How can a small protein grip a surface where large aromatic rings lie among charged and polar groups? This site on phage repressor protein C from Streptosporangium, a protein with HTH and peptidase S24 domains, presents three tryptophans alongside acidic residues and arginines. A binder has to cover the rings without leaving nearby charges stranded away from water or a partner.

Target sequence: MRVRVEGNSMLPALRSGDWLWVRRGAPIRAGDLVVARLPSDPSRLIVKRAVWEADGEWWLESDNQRAPGRRDSWDFGALPPSALVGRVVLRYWPLTFLRAR

Starting design, an 88-residue minibinder: QNYTLPVVLERVQGLLNQGANPKVSDKKFDKAMEELKEHIRAFKKKARKEDPGEIDELEKKAKDKFKKDGKTENQKKLRKEVEKVMAE

Folding the sequences together gives this model.
Amino acid sequence: MRVRVEGNSMLPALRSGDWLWVRRGAPIRAGDLVVARLPSDPSRLIVKRAVWEADGEWWLESDNQRAPGRRDSWDFGALPPSALVGRVVLRYWPLTFLRAR
Amino acid sequence: QNYTLPVVLERVQGLLNQGANPKVSDKKFDKAMEELKEHIRAFKKKARKEDPGEIDELEKKAKDKFKKDGKTENQKKLRKEVEKVMAE
């Protein structure tokens, strides 16, 4: 699954416009980048850092706490497995972007 | 990332909001609260060196938040734990 980063909430690790490979249903460990559904709008995907887990639910944080409009577990609490889409396994620039003239 | 006064205050408010939510388990609330206490300790260490008046400002503004949002058992617990770490 491919996801494009929008916004600055994961700076400096991820920049707006970065492309990510996401493995759906992959095991999550503390420190991993994960894709989740925003609780207030489950059709929207967010990218956050997995910080700690209790009873299968993960506390997720933005790497950039000063990003305008950022939302993370300080706002919505730990997320259940049903909201967790997958783990980011690779960040890359799109090859089509690198080949553009 | 620095534990600045605005960030710490936003996190206090975030846990107050979660403390009002009966679906948030006590176990997860307690763990988040211990994390917040560590952030306050880091903030105080920095502020003692750079601007001790920010410690008084945190205490004043947090007290105002607890006065407004301090009604549930988890919110009361949060207040007591923040007051404890502020007194350290």

Every structure and binding outcome described here is predicted by computation, not measured. Each variant is made from, and compared with, the best design so far, called the parent. All changes are in the binder.

## Variant 1: E10->V

E10, on the binder's first helix, forms a salt bridge with target R70. With valine in its place, predicted binding is greatly reduced, and the parent stays. The binder can no longer be placed reliably, plausibly because valine offers the arginine no opposite charge.

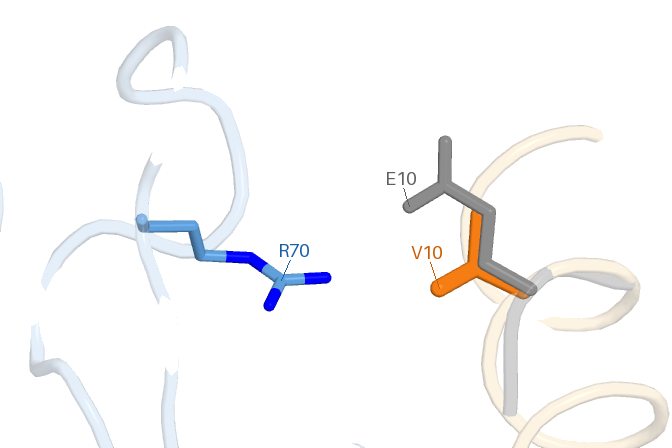
E10->V overlaid on the parent's pose near target R70, with the old side chain gray, the new one orange and target residues blue. Here and below, any dashes link polar atoms that lie close in one sampled model; the description keeps to bonds found in a majority of the models.

## Variant 2: A32->R and K61->L

A32, on the second helix, rests against target W59, while K61, on the third, makes no lasting target contact. The pair brings a large predicted loss, with no dependable bound structure. Arginine may be too bulky beside W59, although the two changes are not separated.

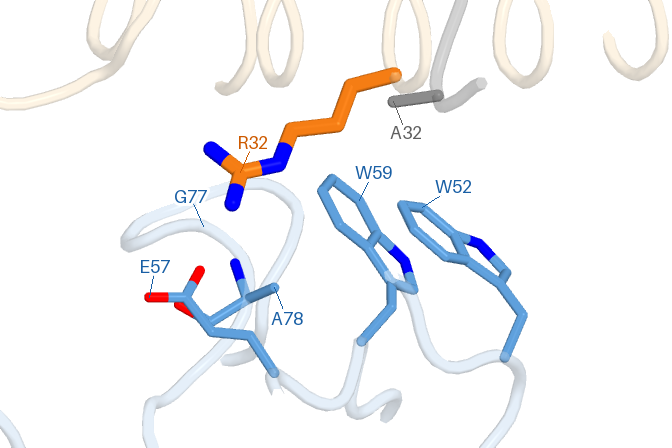
A32->R among target W52, E57 and W59.

## Variant 3: E10->Y

Tyrosine now replaces the glutamate that pairs with target R70. This variant is a far poorer predicted binder, and its placement is uncertain. An aromatic ring can stack against arginine, but the results with both valine and tyrosine suggest that the negative charge matters here.

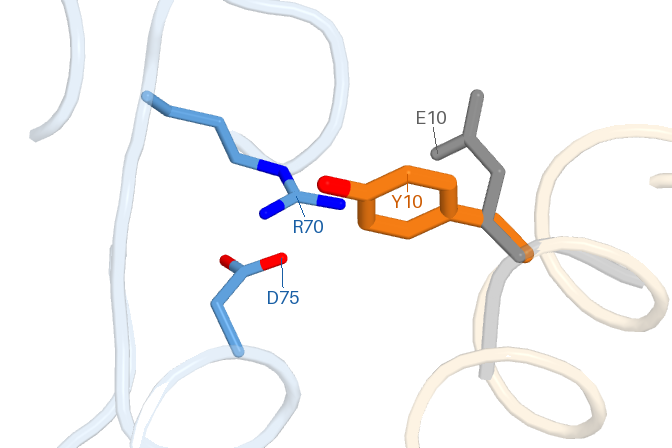
E10->Y overlaid on the parent's pose, beside target R70 and D75.

## Variant 4: K31->W and A32->R

In the parent, K31 lies against target W52 and A32 against target W59. Changing both is predicted to diminish binding sharply, and no reliable complex emerges. Suspicion falls on the arginine shared with variant 2, but the tryptophan could also contribute.

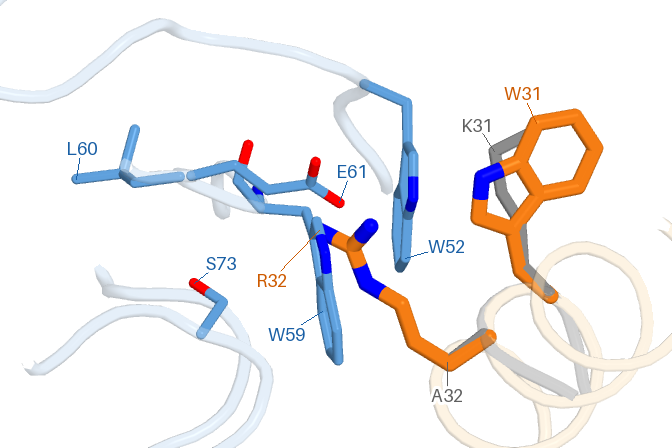
K31->W and A32->R overlaid on the parent's pose, near target W52 and W59.

## Variant 5: E35->K

E35, on the second helix, only grazes target W52 and W74. When lysine reverses its charge, predicted binding is improved, and this variant becomes the parent. K35 settles against target W74. Its long hydrocarbon stem and positive tip probably suit an electron-rich ring better than a carboxylate does.

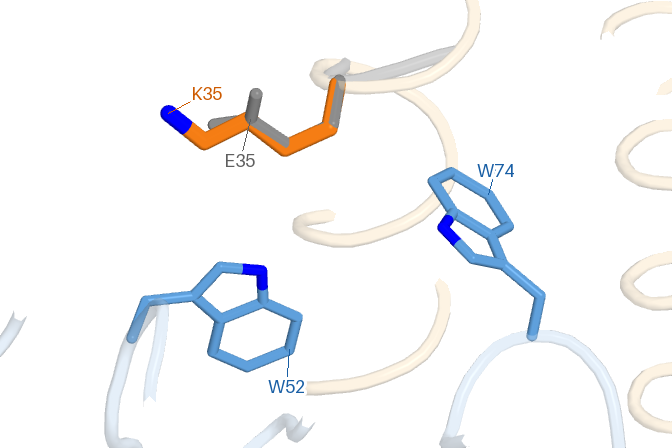
E35->K beside target W52 and W74.

## Variant 6: N2->M and L36->I

N2, in the binder's opening loop, hydrogen-bonds to the backbone of target D63 and touches target Q65. L36, on the second helix, leans on target W74. The variant is inferior by the score and is set aside. I36 still meets the ring, but M2 has no stable contact. Methionine's side chain cannot donate the hydrogen bond, which may account for part of the loss.

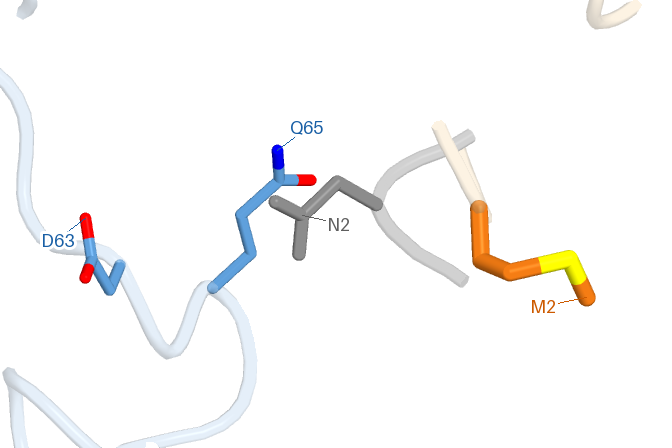
N2->M with target D63 and Q65.

## Variant 7: G14->S and A32->M

Two small residues grow: G14, which just brushes target W74 from the first helix, and A32, next to target W59. A large predicted loss follows, leaving no trustworthy bound arrangement. Crowding at either position could keep the helices from seating against the rings.

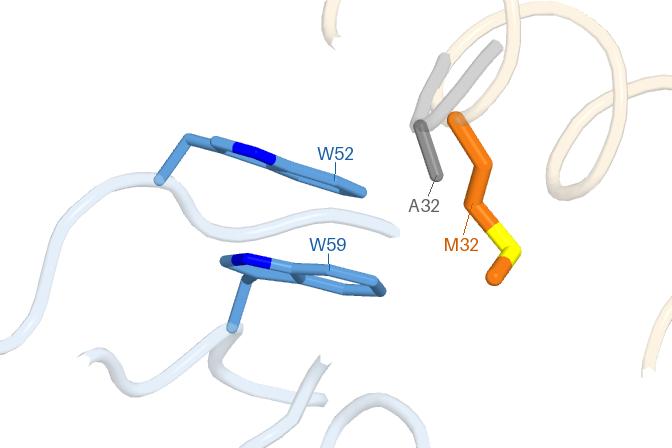
A32->M beside target W52 and W59.

## Variant 8: L36->I

The leucine against target W74 becomes isoleucine, this time alone. Predicted binding is reduced, so leucine stays. I36 still touches W74, and the contacts do not explain the difference, though branching nearer the backbone may suit the helix less well. The loss in variant 6 therefore cannot simply be assigned to N2->M.

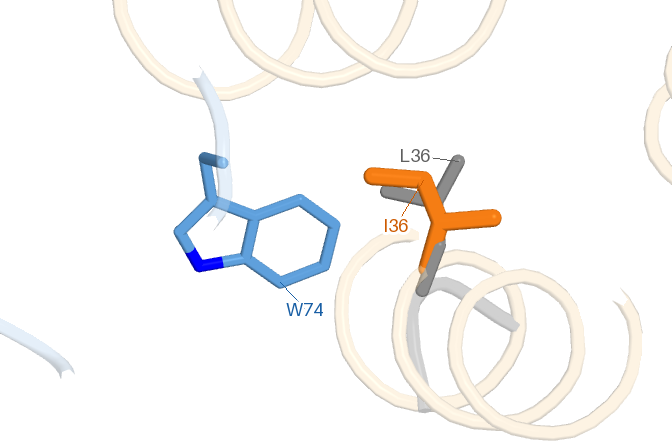
L36->I beside target W74.

## Variant 9: R11->Q and K60->D

R11, on the first helix, lies against target Q65 and W74, whereas K60, on the third, has no regular partner on the target. The result is a predicted gain, and both changes pass into the parent. Q11 hydrogen-bonds to Q65 and still covers W74. Elsewhere, binder V7 gains contact with target R66, and binder K31 hydrogen-bonds to the backbone of target E53. Glutamine's polar pairing is a plausible cause, but neither change is tested alone.

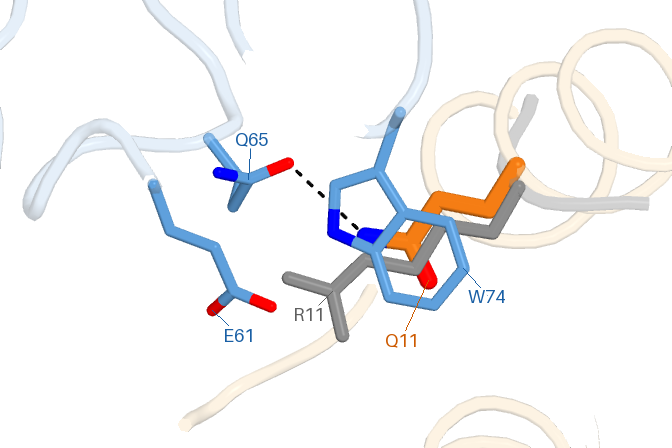
R11->Q with target E61, Q65 and W74.

## Variant 10: G14->I and Q18->E

G14 skims target W74. One turn along the helix, Q18 touches target W59 and hydrogen-bonds to the backbone of target S73 and W74. This variant is far inferior by the score, and its binding position is unresolved. Isoleucine may crowd the ring, and glutamate lacks the amide that lets glutamine donate hydrogen bonds. Either could be responsible.

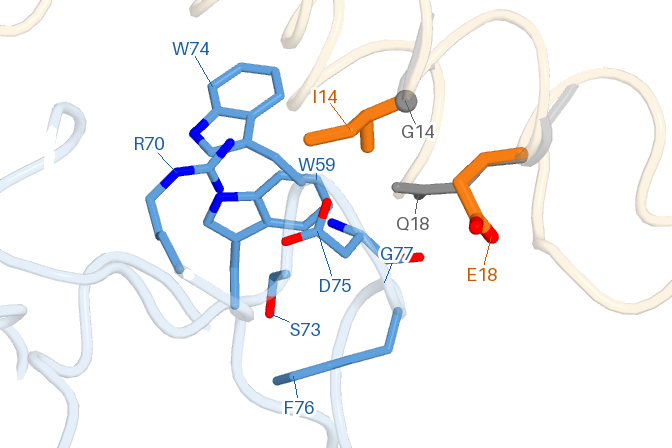
G14->I and Q18->E overlaid on the parent's pose, near target W59, S73 and W74.

## Variant 11: Q11->K

Lysine replaces the glutamine that hydrogen-bonds to target Q65 and rests on target W74. Predicted binding is essentially unchanged, and the parent keeps Q11. K11 preserves both interactions, which may explain the tolerance, even though its charge approaches target R70 and the contacts that binder V7 and K31 gained in variant 9 disappear.

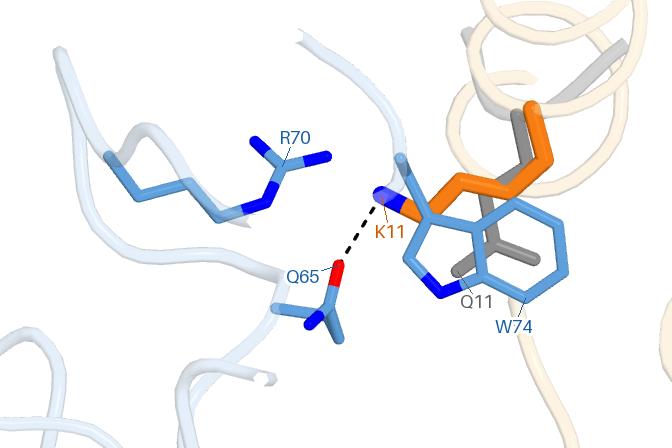
Q11->K among target Q65, R70 and W74.

## Variant 12: L36->Y

The leucine touching target W74 gives way to tyrosine. Predicted binding is much reduced, and no convincing complex forms. The larger, rigid side chain may not fit. Taken with the isoleucine result, this suggests a preference for leucine's particular shape.

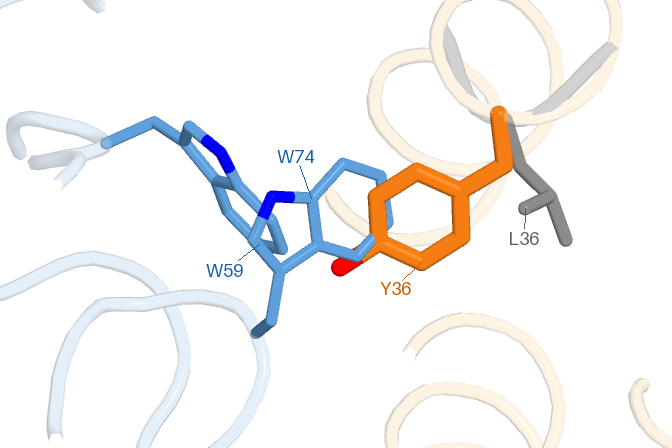
L36->Y overlaid on the parent's pose, near target W59 and W74.

## Variant 13: V7->S

V7, early in the first helix, nestles against target Q65 and R66. Serine makes a poorer predicted binder and is not kept. S7 scarcely reaches Q65, probably because it is too small to fill valine's space. A new contact between binder T4 and target R66 evidently does not compensate.

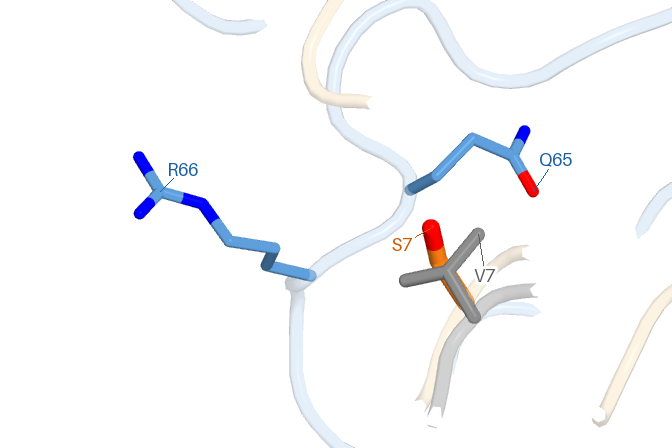
V7->S beside target Q65 and R66.

## Variant 14: K28->I

K28, on the second helix, lies among target W52, A54, E57 and A78, forming a salt bridge with E57. Isoleucine is predicted to boost binding greatly, and it joins the parent. I28 keeps all four neighbors and adds target W59. This largely nonpolar pocket appears to reward a branched hydrocarbon more than a charge pair.

Contacts also shift elsewhere. Binder S25 hydrogen-bonds to target D55, while target R66 gains a hydrogen bond with the backbone of binder Q1 and contact with binder T4. Binder K27 loses its salt bridge to target D55, and binder K31 its hydrogen bond to target E53.

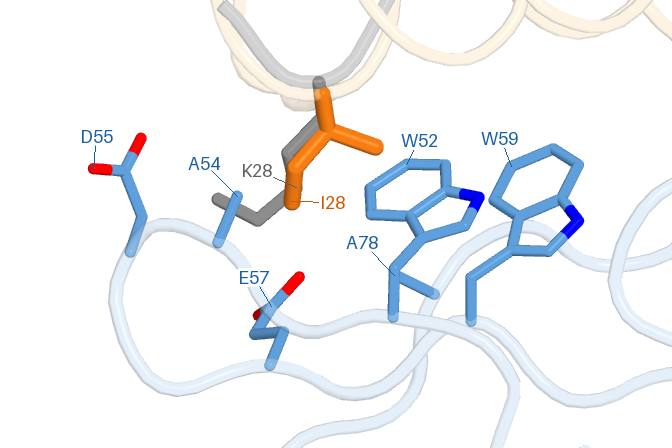
K28->I among target W52, A54, E57, W59 and A78.

## Variant 15: N2->F and I28->K

N2 holds the backbone of target D63 and touches target Q65, while I28 occupies the pocket beside target W52 and W59. Together the changes give a large predicted loss. F2 only grazes the target loop from D63 to R66. Binder K27 and K28 recover their salt bridges, but K28 misses target W59. Undoing the previous gain probably explains much of the result, leaving phenylalanine's share unknown.

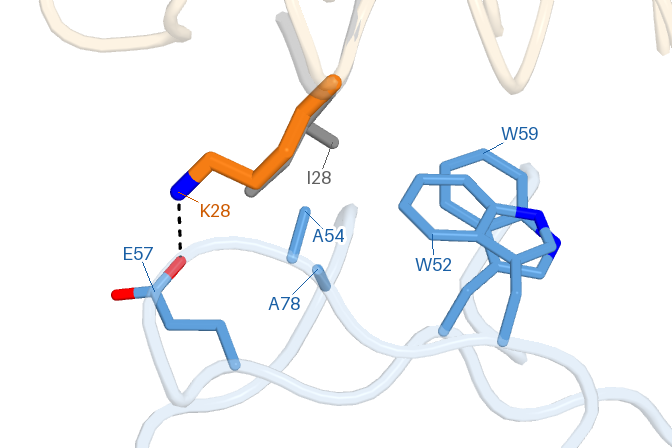
I28->K among target W52, A54, E57, W59 and A78.

## Variant 16: Q11->K and G14->S

Q11 hydrogen-bonds to target Q65 and covers target W74, which G14 touches only lightly. With both replaced, predicted binding is reduced, and the parent stands. K11 retains those contacts but sits near the like charge of target R70. S14 meets W74 and hydrogen-bonds to its backbone, while binder I28 loses contact with target E57. Because Q11->K is neutral in an earlier parent, serine is the likelier cause, perhaps shifting the binder despite its added hydrogen bond.

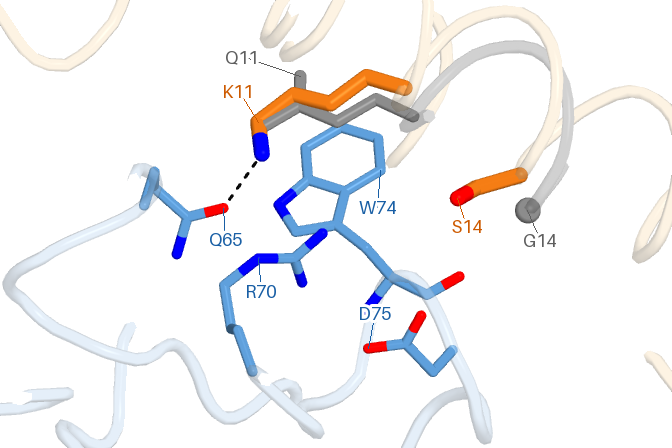
Q11->K and G14->S with target Q65, R70, W74 and D75.

## What the target asks of a binder

The best design is variant 14, a far better predicted binder than the start. It carries E35->K, R11->Q, K60->D and K28->I.

Final sequence: QNYTLPVVLEQVQGLLNQGANPKVSDKIFDKAMEKLKEHIRAFKKKARKEDPGEIDELEDKAKDKFKKDGKTENQKKLRKEVEKVMAE

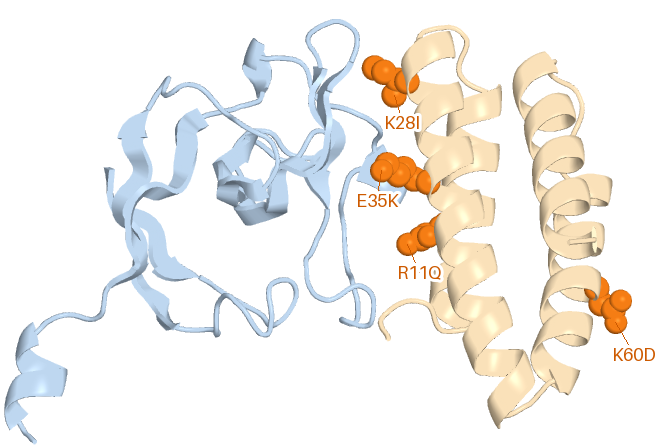
The final complex, with the target pale blue, the binder pale orange and side chains that differ from the start as orange spheres.

The predictions favor two helices fitted closely over the target's tryptophans. Isoleucine at binder position 28 suits the pocket by target W52 and W59, even at the cost of a salt bridge, and binder K31 and A32 cover those same rings. Target W74 is surrounded by binder Q11, L15, K35, L36 and H39. Here lysine is preferred to glutamate at 35, and leucine to isoleucine or tyrosine at 36, while 11 accepts glutamine or lysine.

Around this core, the predictions favor a negative charge at binder position 10 for target R70, and valine over serine at 7. Binder N2 and Q18 supply amides that hydrogen-bond to the target backbone, although neither is changed alone.

The predictions argue against removing the charge at 10 or restoring lysine at 28. Enlarging binder G14 or A32 also looks unfavorable, though that evidence comes only from paired changes.